# Interface edits in an antibody Fv against a molybdopterin synthase subunit

The target is the molybdopterin synthase sulfur carrier subunit from Flavobacterium.

Target sequence: MTIQIFGNLNDVVNKPFAVTYPVSVGAFKAILLQHFPELRSMSFQIAIDRQMNEDETLLLTENNEIALLPPFSGG

Starting Fv: VH: EVQLLESGGGLEQPGGSLRLSCVVSGFSVGEQVMNWVRQAPGKGLEWVAIISSSGGNTYHADSVKGRFTISRDDSKNTLFLQMNNLRAEDTAVYYCTTLMVSPDEGLGSFWGQGTLVTVSS VL: DIVMTQSPLSLPVSPGEPASISCRSTQSEPNEDINDIDWYLQKPGQSPQLLIYLAKLRASGVPDRFSGSGSGTYFTLKISRVEAEDFGVYYCVQREGVYQTFGQGTKLEIK

The predicted pose of the binder on its target:
């Protein structure tokens, strides 16, 4: 399973990091912010299996395709 | 199971040095972001230092910058805090801690039991 | 520098009653969509334990009587019905970049 990083988020999320699956989206976001604290000053969204996700309770597994996206406004 | 075990605390004089250790098990110390947090007797919590996963970037609170150094040894699965030029206000219980995914798929915090550092003349 | 101010500093409450604790920051997160505020409980003689993260999400094993809310510079932890195991000192912490700033603590104690 790979995590795809788009746009300027690659300047920050530029190294592998450990996450144990399954994991809630909320916990995944918290872990991501721990590893990449610069994300606290950036806007980003999480897409799961090519759909935008706003449900922090959704469980992620190794079989999900996860993408981190900058905001659409030309970000 | 995840365990964190601090050691190396004790009594020191102002200007002295100590090195704290935190031996971890249940995960590799280099895979997680690790922190030191301290608590002076009868007082609240104060963040001291953080070391990133892989690459090992380090950052320290202003109150200890230049005197304390966080580090790790991946081969010993151990986190360290080198404490130099100790001051009375460094007297505290020192905890190592991290945030990780728990078995119920949520986020959990993991802390050691703490090690006491006393700095007095 | 960020300062986190908790209110009240001491909160006497009877078991079964609600409790509310607030935390005010001198600066919001740079990104207003990120509220990286955690709440911890430290029971007597124990290490701290995470209760709430990202202002509103319950940590692993935390019962649903605990809830967090707020944004910007003002955050609240609520306990809908205080239980015997809830007594101790509550801390908020704000993360900004790599830095972490704890509030001074609120002692929840038996009335």
């Amino acid at each position: 399973m790979t995590i795809q990083i788009f746009g300027n988020l690659n300047d920050v999320v530029n190294k592998p990091f450990a996450v144990t699956y399954p994991v809630s989206v909320g916990a995944f976001k918290a872990i991501l912010l721990q590893h990449f604290p610069e994300l606290r000053s950036m806007s980003f969204q999480i897409a799961i299996d090519r759909q935008m996700n706003e449900d922090e309770t959704l469980l992620l597994t190794e079989n999900n395709e996860i993408a981190l996206l900058p905001p659409f406004s030309g970000g | 199971e995840v365990q964190l075990l601090e050691s190396g605390g004790g009594l020191e004089q102002p200007g002295g040095s100590l090195r704290l250790s935190c031996v971890v098990s249940g995960f590799s110390v280099g895979e997680q972001v690790m922190n030191w947090v301290r608590q002076a007797p009868g007082k609240g919590l104060e963040w001291v230092a953080i070391i990133s996963s892989s690459g090992g970037n380090t950052y320290h609170a202003d109150s200890v910058k230049g005197r304390f150094t966080i580090s790790r040894d991946d081969s010993k699965n151990t986190l360290f805090l080198q404490m130099n030029n100790l001051r009375a206000e460094d007297t505290a219980v020192y905890y190592c801690t991290t945030l990780m995914v728990s078995p119920d798929e949520g986020l959990g915090s993991f802390w050691g039991q703490g090690t006491l550092v006393t700095v007095s003349s | 520098d960020i300062v986190m101010t908790q209110s009240p500093l001491s909160l006497p409450v009877s078991p079964g009653e609600p409790a509310s604790i607030s935390c005010r920051s001198t600066q919001s997160e740079p990104n207003e969509d990120i509220n990286d505020i955690d709440w911890y409980l430290q029971k007597p003689g124990q290490s701290p334990q995470l209760l709430i993260y990202l202002a509103k999400l319950r940590a692993s094993g935390v019962p649903d009587r605990f809830s967090g809310s707020g944004s910007g510079t003002y955050f609240t932890l609520k306990i809908s019905r205080v239980e015997a195991e809830d007594f101790g000192v509550y801390y908020c912490v704000q993360r900004e970049g790599v830095y972490q700033t704890f509030g001074q603590g609120t002692k929840l104690e038996i009335k």

All structures and binding effects described here are computed predictions that would need experimental confirmation.

## CDR-H3 and the light-chain loops

Step 1 combines H:V101W, L:G97N and L:V98K (H: and L: mark the sequentially numbered heavy and light chains; target residues have no prefix). The predicted outcome is a large loss of binding against the starting design, which remains the template. In that design H:Val101 rests on Val23, the L:Gly97 backbone hydrogen-bonds to Arg40, and L:Val98 touches Pro37. Each replacement is larger, so crowding is plausible, but the variant cannot be placed reliably on the target.

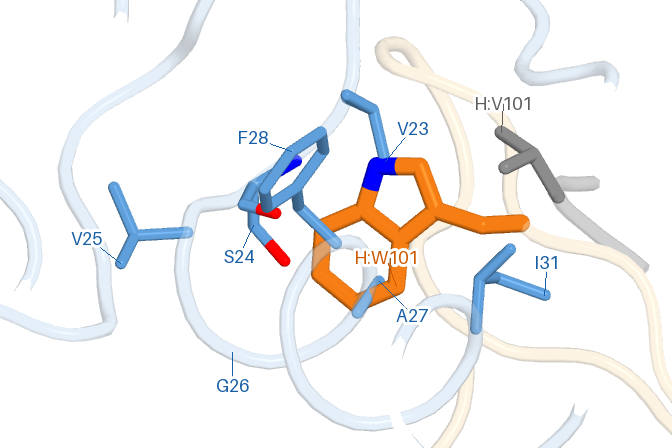
H:V101W overlaid on the template pose near Val23, Ala27 and Ile31, with the old side chain gray, the new one orange and target residues blue. Dashes in these pictures mark polar contacts in a single prediction; the text follows the consensus of the predictions, so the two can differ.

Step 2 introduces L:N31G, L:L54G and L:G97T. As far as predicted binding goes, the set is strongly detrimental. In the template, L:Asn31 hydrogen-bonds to the Met42 backbone and L:Leu54 lies against Lys29 and Ala30. Glycines would give up these side-chain contacts, while threonine might distort the backbone at L:97. No dependable pose is available to confirm either effect.

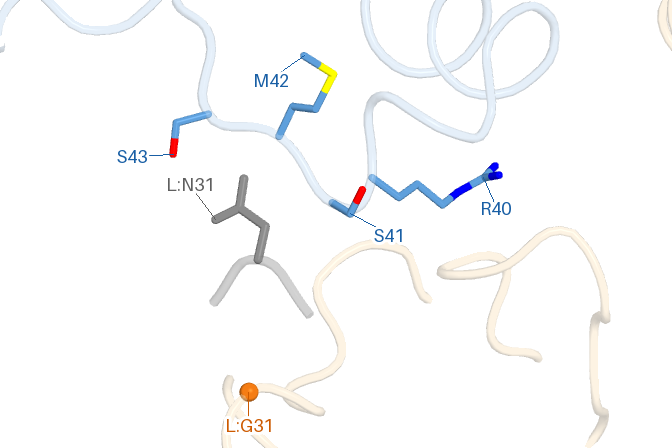
L:N31G overlaid on the template pose beside Arg40, Ser41, Met42 and Ser43.

Step 3 makes L:L54I and L:L57Y in CDR-L2. Relative to the template, the modelled interaction is much weaker. The original leucines cover Lys29 and Ala30 (L:54) and Gly26 and Glu56 (L:57). A β-branched isoleucine or a bulky ring may fit this largely helical surface poorly, although the variant's placement is uncertain.

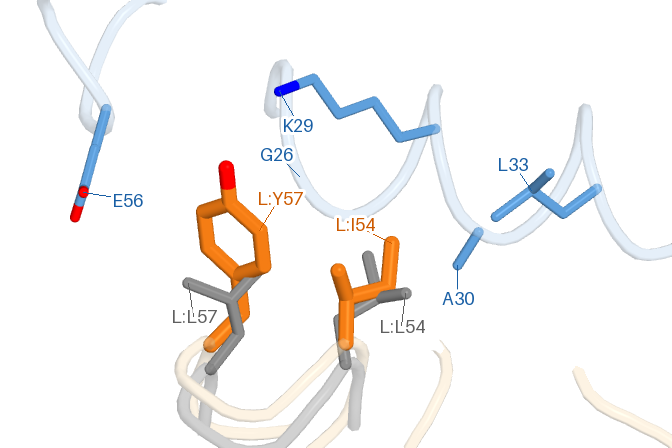
L:L54I and L:L57Y with Gly26, Lys29, Ala30 and Glu56.

Step 4 pairs H:V101M with H:E105I in CDR-H3. The computed outcome is a large loss of binding. H:Met101 keeps the Val23 contact and also reaches Thr20. H:Ile105 still touches Pro22 and Leu59, but lacks the glutamate's contact with Val23 and its main-chain hydrogen bond with Ser24. Added hydrophobicity apparently does not compensate for the lost backbone pairing.

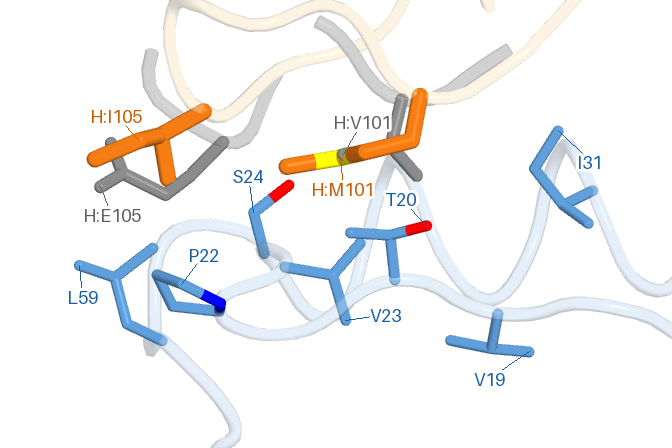
H:E105I and H:V101M with Thr20, Pro22, Val23, Ser24 and Leu59.

Step 5 brings together H:S102A, L:E32P and L:V98P. For predicted binding, the combination is beneficial, and it becomes the template. L:Pro98 sits against Pro37 as the valine did, and neither H:102 nor L:32 contacts the target consistently before or after. The contacts therefore do not explain the gain. Prolines may stiffen the light-chain loops in a useful shape, but no edit can be credited individually.

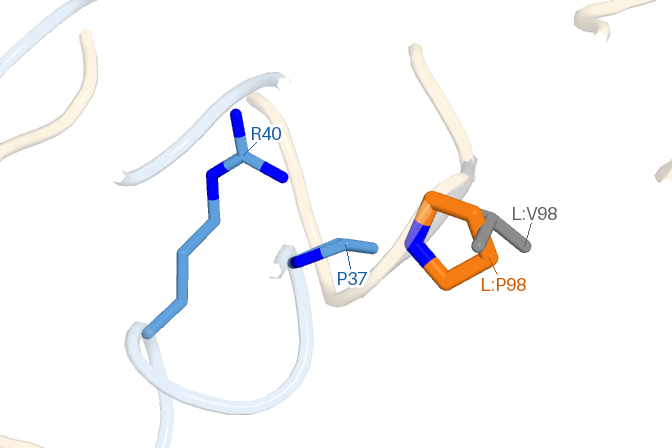
L:V98P beside Pro37 and Arg40.

## CDR-H1, CDR-H2 and the surroundings of Arg40 and Glu56

Step 6 applies H:E31S and L:L57Q. Relative to the new template, the pair makes the predicted interaction far weaker. H:Glu31 touches Ala18 in the template, and L:Leu57 spans Gly26 and Glu56. Serine shortens the first side chain and glutamine makes the second polar. Either could reduce packing, but the model settles on no trustworthy arrangement.

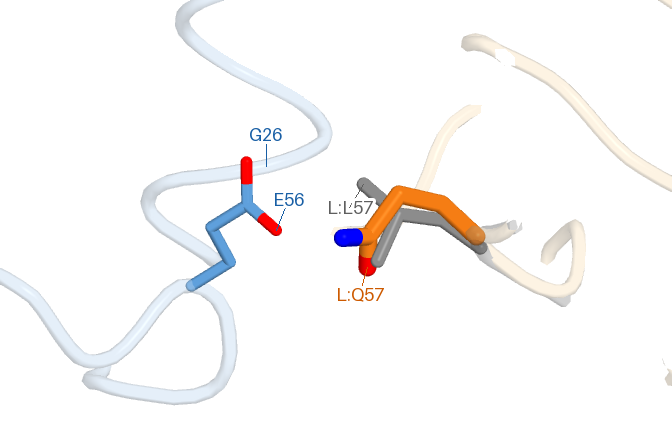
L:L57Q overlaid on the template pose near Gly26 and Glu56.

Step 7 combines H:S53N, L:L57R and L:R95Y. The outcome is a large loss of modelled binding. H:Asn53 touches His35 without the hydrogen bond that serine made. L:Arg57 leaves Gly26 and only grazes Glu56 and Thr57, despite its complementary charge. L:Tyr95 stays against Arg40 and removes a close pairing of positive charges.

Elsewhere, the salt bridge from L:Lys56 to Glu56 disappears, as does packing of L:Asp36 on Arg40 and L:Leu54 on Ala30. These losses seem to outweigh any electrostatic benefit.

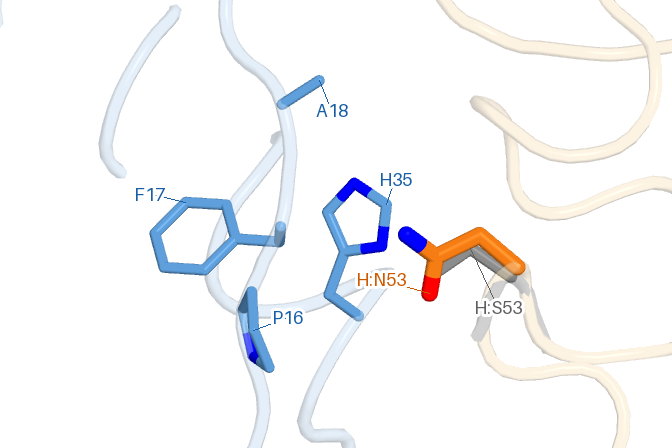
H:S53N with Pro16, Phe17, Ala18 and His35.

Step 8 makes H:E31L and L:D36E. In terms of computed binding, the pair is strongly detrimental. H:Glu31 contacts Ala18 in the template, while L:Asp36 lies against Arg40 and forms a salt bridge with it. Glutamate preserves the charge at L:36 but adds a methylene, so reach may matter here. This is tentative, since H:31 also changes and the variant's pose is unresolved.

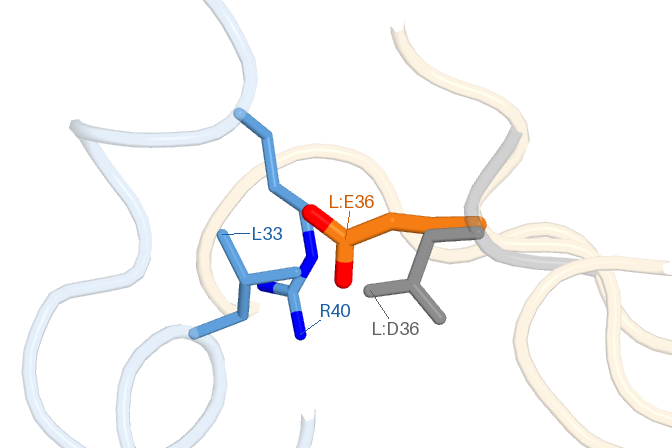
L:D36E overlaid on the template pose near Leu33 and Arg40.

Step 9 introduces H:L99H, L:I34V and L:D36H. Compared with the template, the interaction is expected to be much weaker. H:Leu99 originally meets Gln34, and L:Ile34 nestles among Leu33, Arg40 and Phe44. No reliable complex emerges, but the edits make H:99 more polar, trim a hydrophobic side chain and remove the charge partner of Arg40. Any of these could contribute.

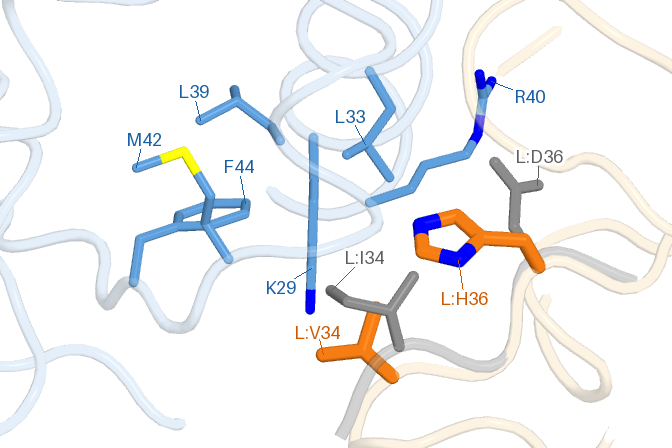
L:I34V and L:D36H overlaid on the template pose near Leu33, Arg40 and Phe44.

Step 10 pairs L:N31R with L:G97S. The predicted result is a large loss of binding. In the template, L:Asn31 touches Ser41 and Met42 and bonds to the Met42 backbone, while L:Gly97 bonds to Arg40. Neither replacement holds a lasting contact. H:Leu107 also loses Ala27, L:Pro30 loses Ser41 and L:Leu54 loses Lys29, suggesting that the whole binder shifts.

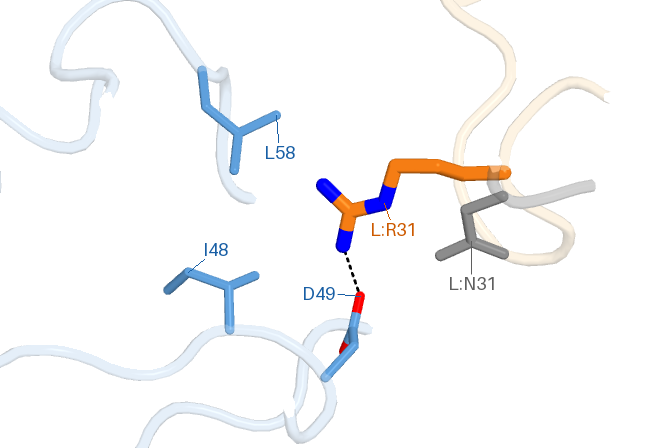
L:N31R with Ile48, Asp49 and Leu58, the old binder being overlaid on the new pose.

Step 11 applies H:V33K, L:L57Y and L:R95Q. As far as modelled binding goes, the set is highly detrimental. Lysine puts a long, charged side chain where H:Val33 meets Gln34 and His35, and tyrosine again enlarges L:57 beside Gly26. Glutamine removes the positive charge of L:Arg95 but may also disturb its packing against Arg40. Without a credible pose, the new contacts are unknown.

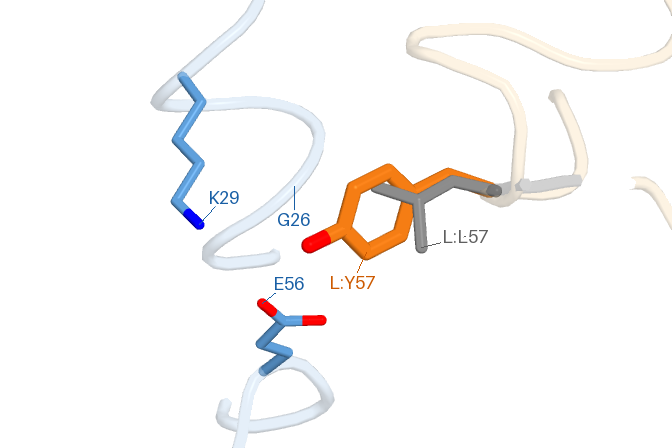
L:L57Y with Gly26, Lys29 and Glu56.

## Contacts from Lys15 to Ala30, and at Ser41

Step 12 makes H:E31Y and H:G106S. Relative to the template, the predicted interaction is neither appreciably stronger nor weaker, and the edits are not kept. H:Tyr31 touches Ala18 as glutamate did, and H:Ser106, like glycine, only brushes Ser24 and Ala27. The charge at H:31 thus appears dispensable. This hints that the light-chain edits drive the losses in steps 6 and 8, although serine and leucine need not behave like tyrosine.

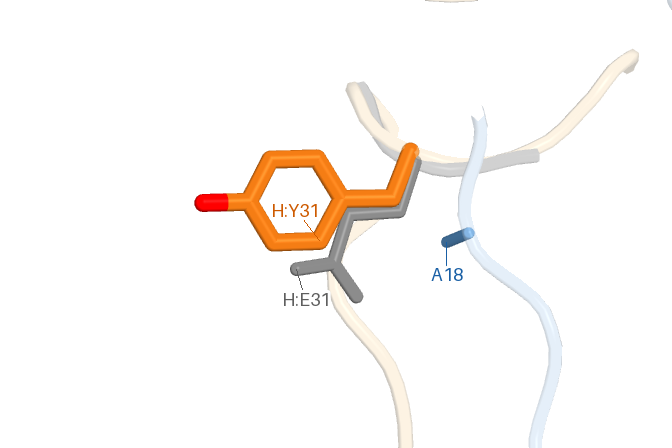
H:E31Y beside Ala18.

Step 13 combines H:S54N, L:Y53S and L:L57Q. The computed outcome is a large loss of binding. The framework residue L:Tyr53 covers Gly26, Ala27 and Ala30 in the template and hydrogen-bonds to the Ala27 backbone. Such small residues leave room for a ring to lie close to the helix, and serine probably cannot fill that space. The other edits replace L:Leu57 and alter H:Ser54, whose backbone bonds to Lys15. The variant has no well-defined pose, and the effects cannot be separated.

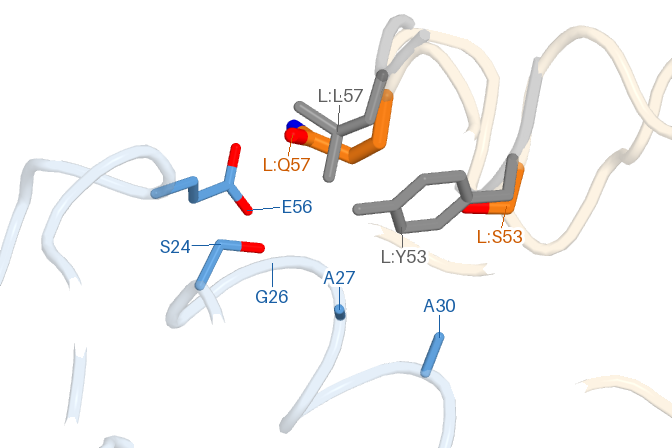
L:L57Q and L:Y53S overlaid on the template pose near Gly26, Ala27, Ala30 and Glu56.

Step 14 pairs H:V29L with H:E105G. For predicted binding, the pair is beneficial, and it becomes the template. H:Gly105 gives up packing on Pro22, Val23 and Leu59, but retains the main-chain pairing with Ser24 and gains further hydrogen bonding to that residue. H:Leu99 exchanges packing on Gln34 for a backbone hydrogen bond, while L:Asn31 loses Ser41 and L:Leu54 loses Ala30.

Together with the isoleucine in step 4, this suggests that backbone access to Ser24 matters more at H:105 than side-chain packing. H:29 makes no stable target contact as valine or leucine, but could contribute indirectly.

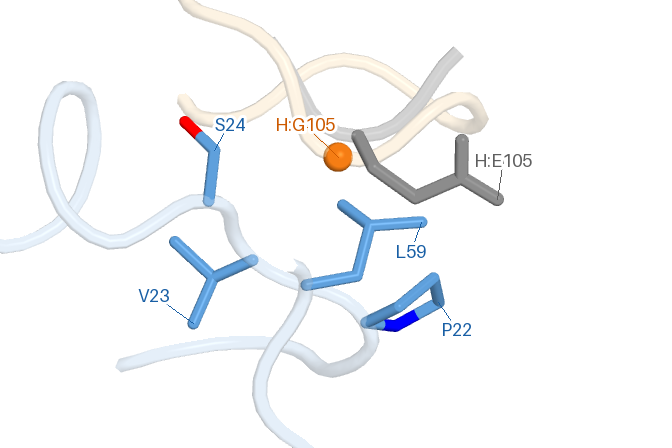
H:E105G with Pro22, Val23, Ser24 and Leu59.

Step 15 introduces H:M100G and L:P30A. The modelled interaction is about as strong as that of the template, which is retained. H:100 only skims Ile31 with or without a side chain, L:Ala30 preserves the contact with Ser41, and H:Leu99 regains its packing on Gln34. Neither original side chain appears essential.

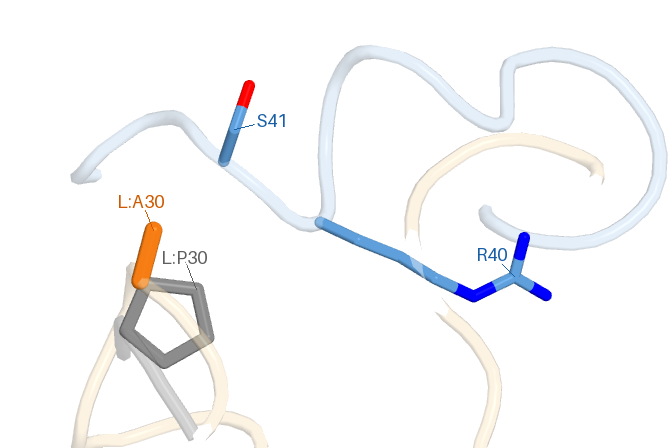
L:P30A beside Arg40 and Ser41.

## The interface as a whole

The best design is the template from step 14, carrying H:V29L, H:S102A, H:E105G, L:E32P and L:V98P. It is predicted to bind far better than the starting Fv, and its interface is modelled with confidence.

Final Fv: VH: EVQLLESGGGLEQPGGSLRLSCVVSGFSLGEQVMNWVRQAPGKGLEWVAIISSSGGNTYHADSVKGRFTISRDDSKNTLFLQMNNLRAEDTAVYYCTTLMVAPDGGLGSFWGQGTLVTVSS VL: DIVMTQSPLSLPVSPGEPASISCRSTQSEPNPDINDIDWYLQKPGQSPQLLIYLAKLRASGVPDRFSGSGSGTYFTLKISRVEAEDFGVYYCVQREGPYQTFGQGTKLEIK

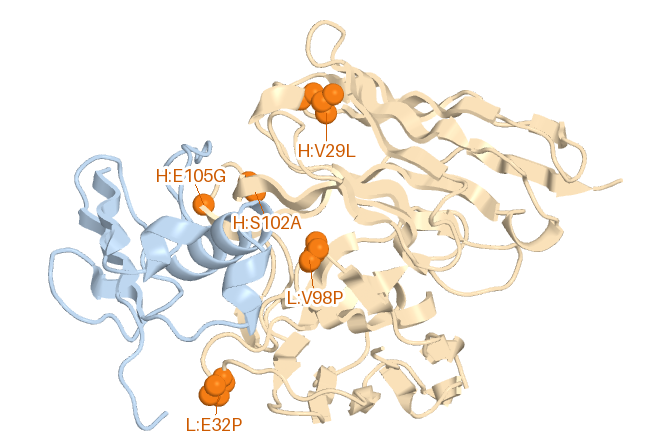
The final complex, with the target pale blue, the binder pale orange and side chains that differ from the start as orange spheres.

The predictions favor close, mostly hydrophobic coverage of the helical surface from Gly26 to His35. An aromatic ring at L:53, leucines at L:54, L:57 and H:107, isoleucine at L:34 and compact valines at H:33 and H:101 provide it. Around this surface, the favored polar contacts are salt bridges from L:Asp36 to Arg40 and from L:Lys56 to Glu56, with a hydrogen bond from L:Asn31 to the Met42 backbone.

Glycine is favored at H:105 and L:97, where the binder's backbone engages Ser24 and Arg40, respectively. Prolines at L:32 and L:98 accompany a predicted gain, and H:31, H:100, H:106 and L:30 each tolerate at least one substitution.

Because every step changes several residues, advice on single positions is inferred. The predictions argue against polar or bulky replacements for L:Leu57, side chains at L:97, changes in length or charge at L:36, shrinking L:Tyr53, and sacrificing the Ser24 backbone pairing for extra hydrophobic bulk.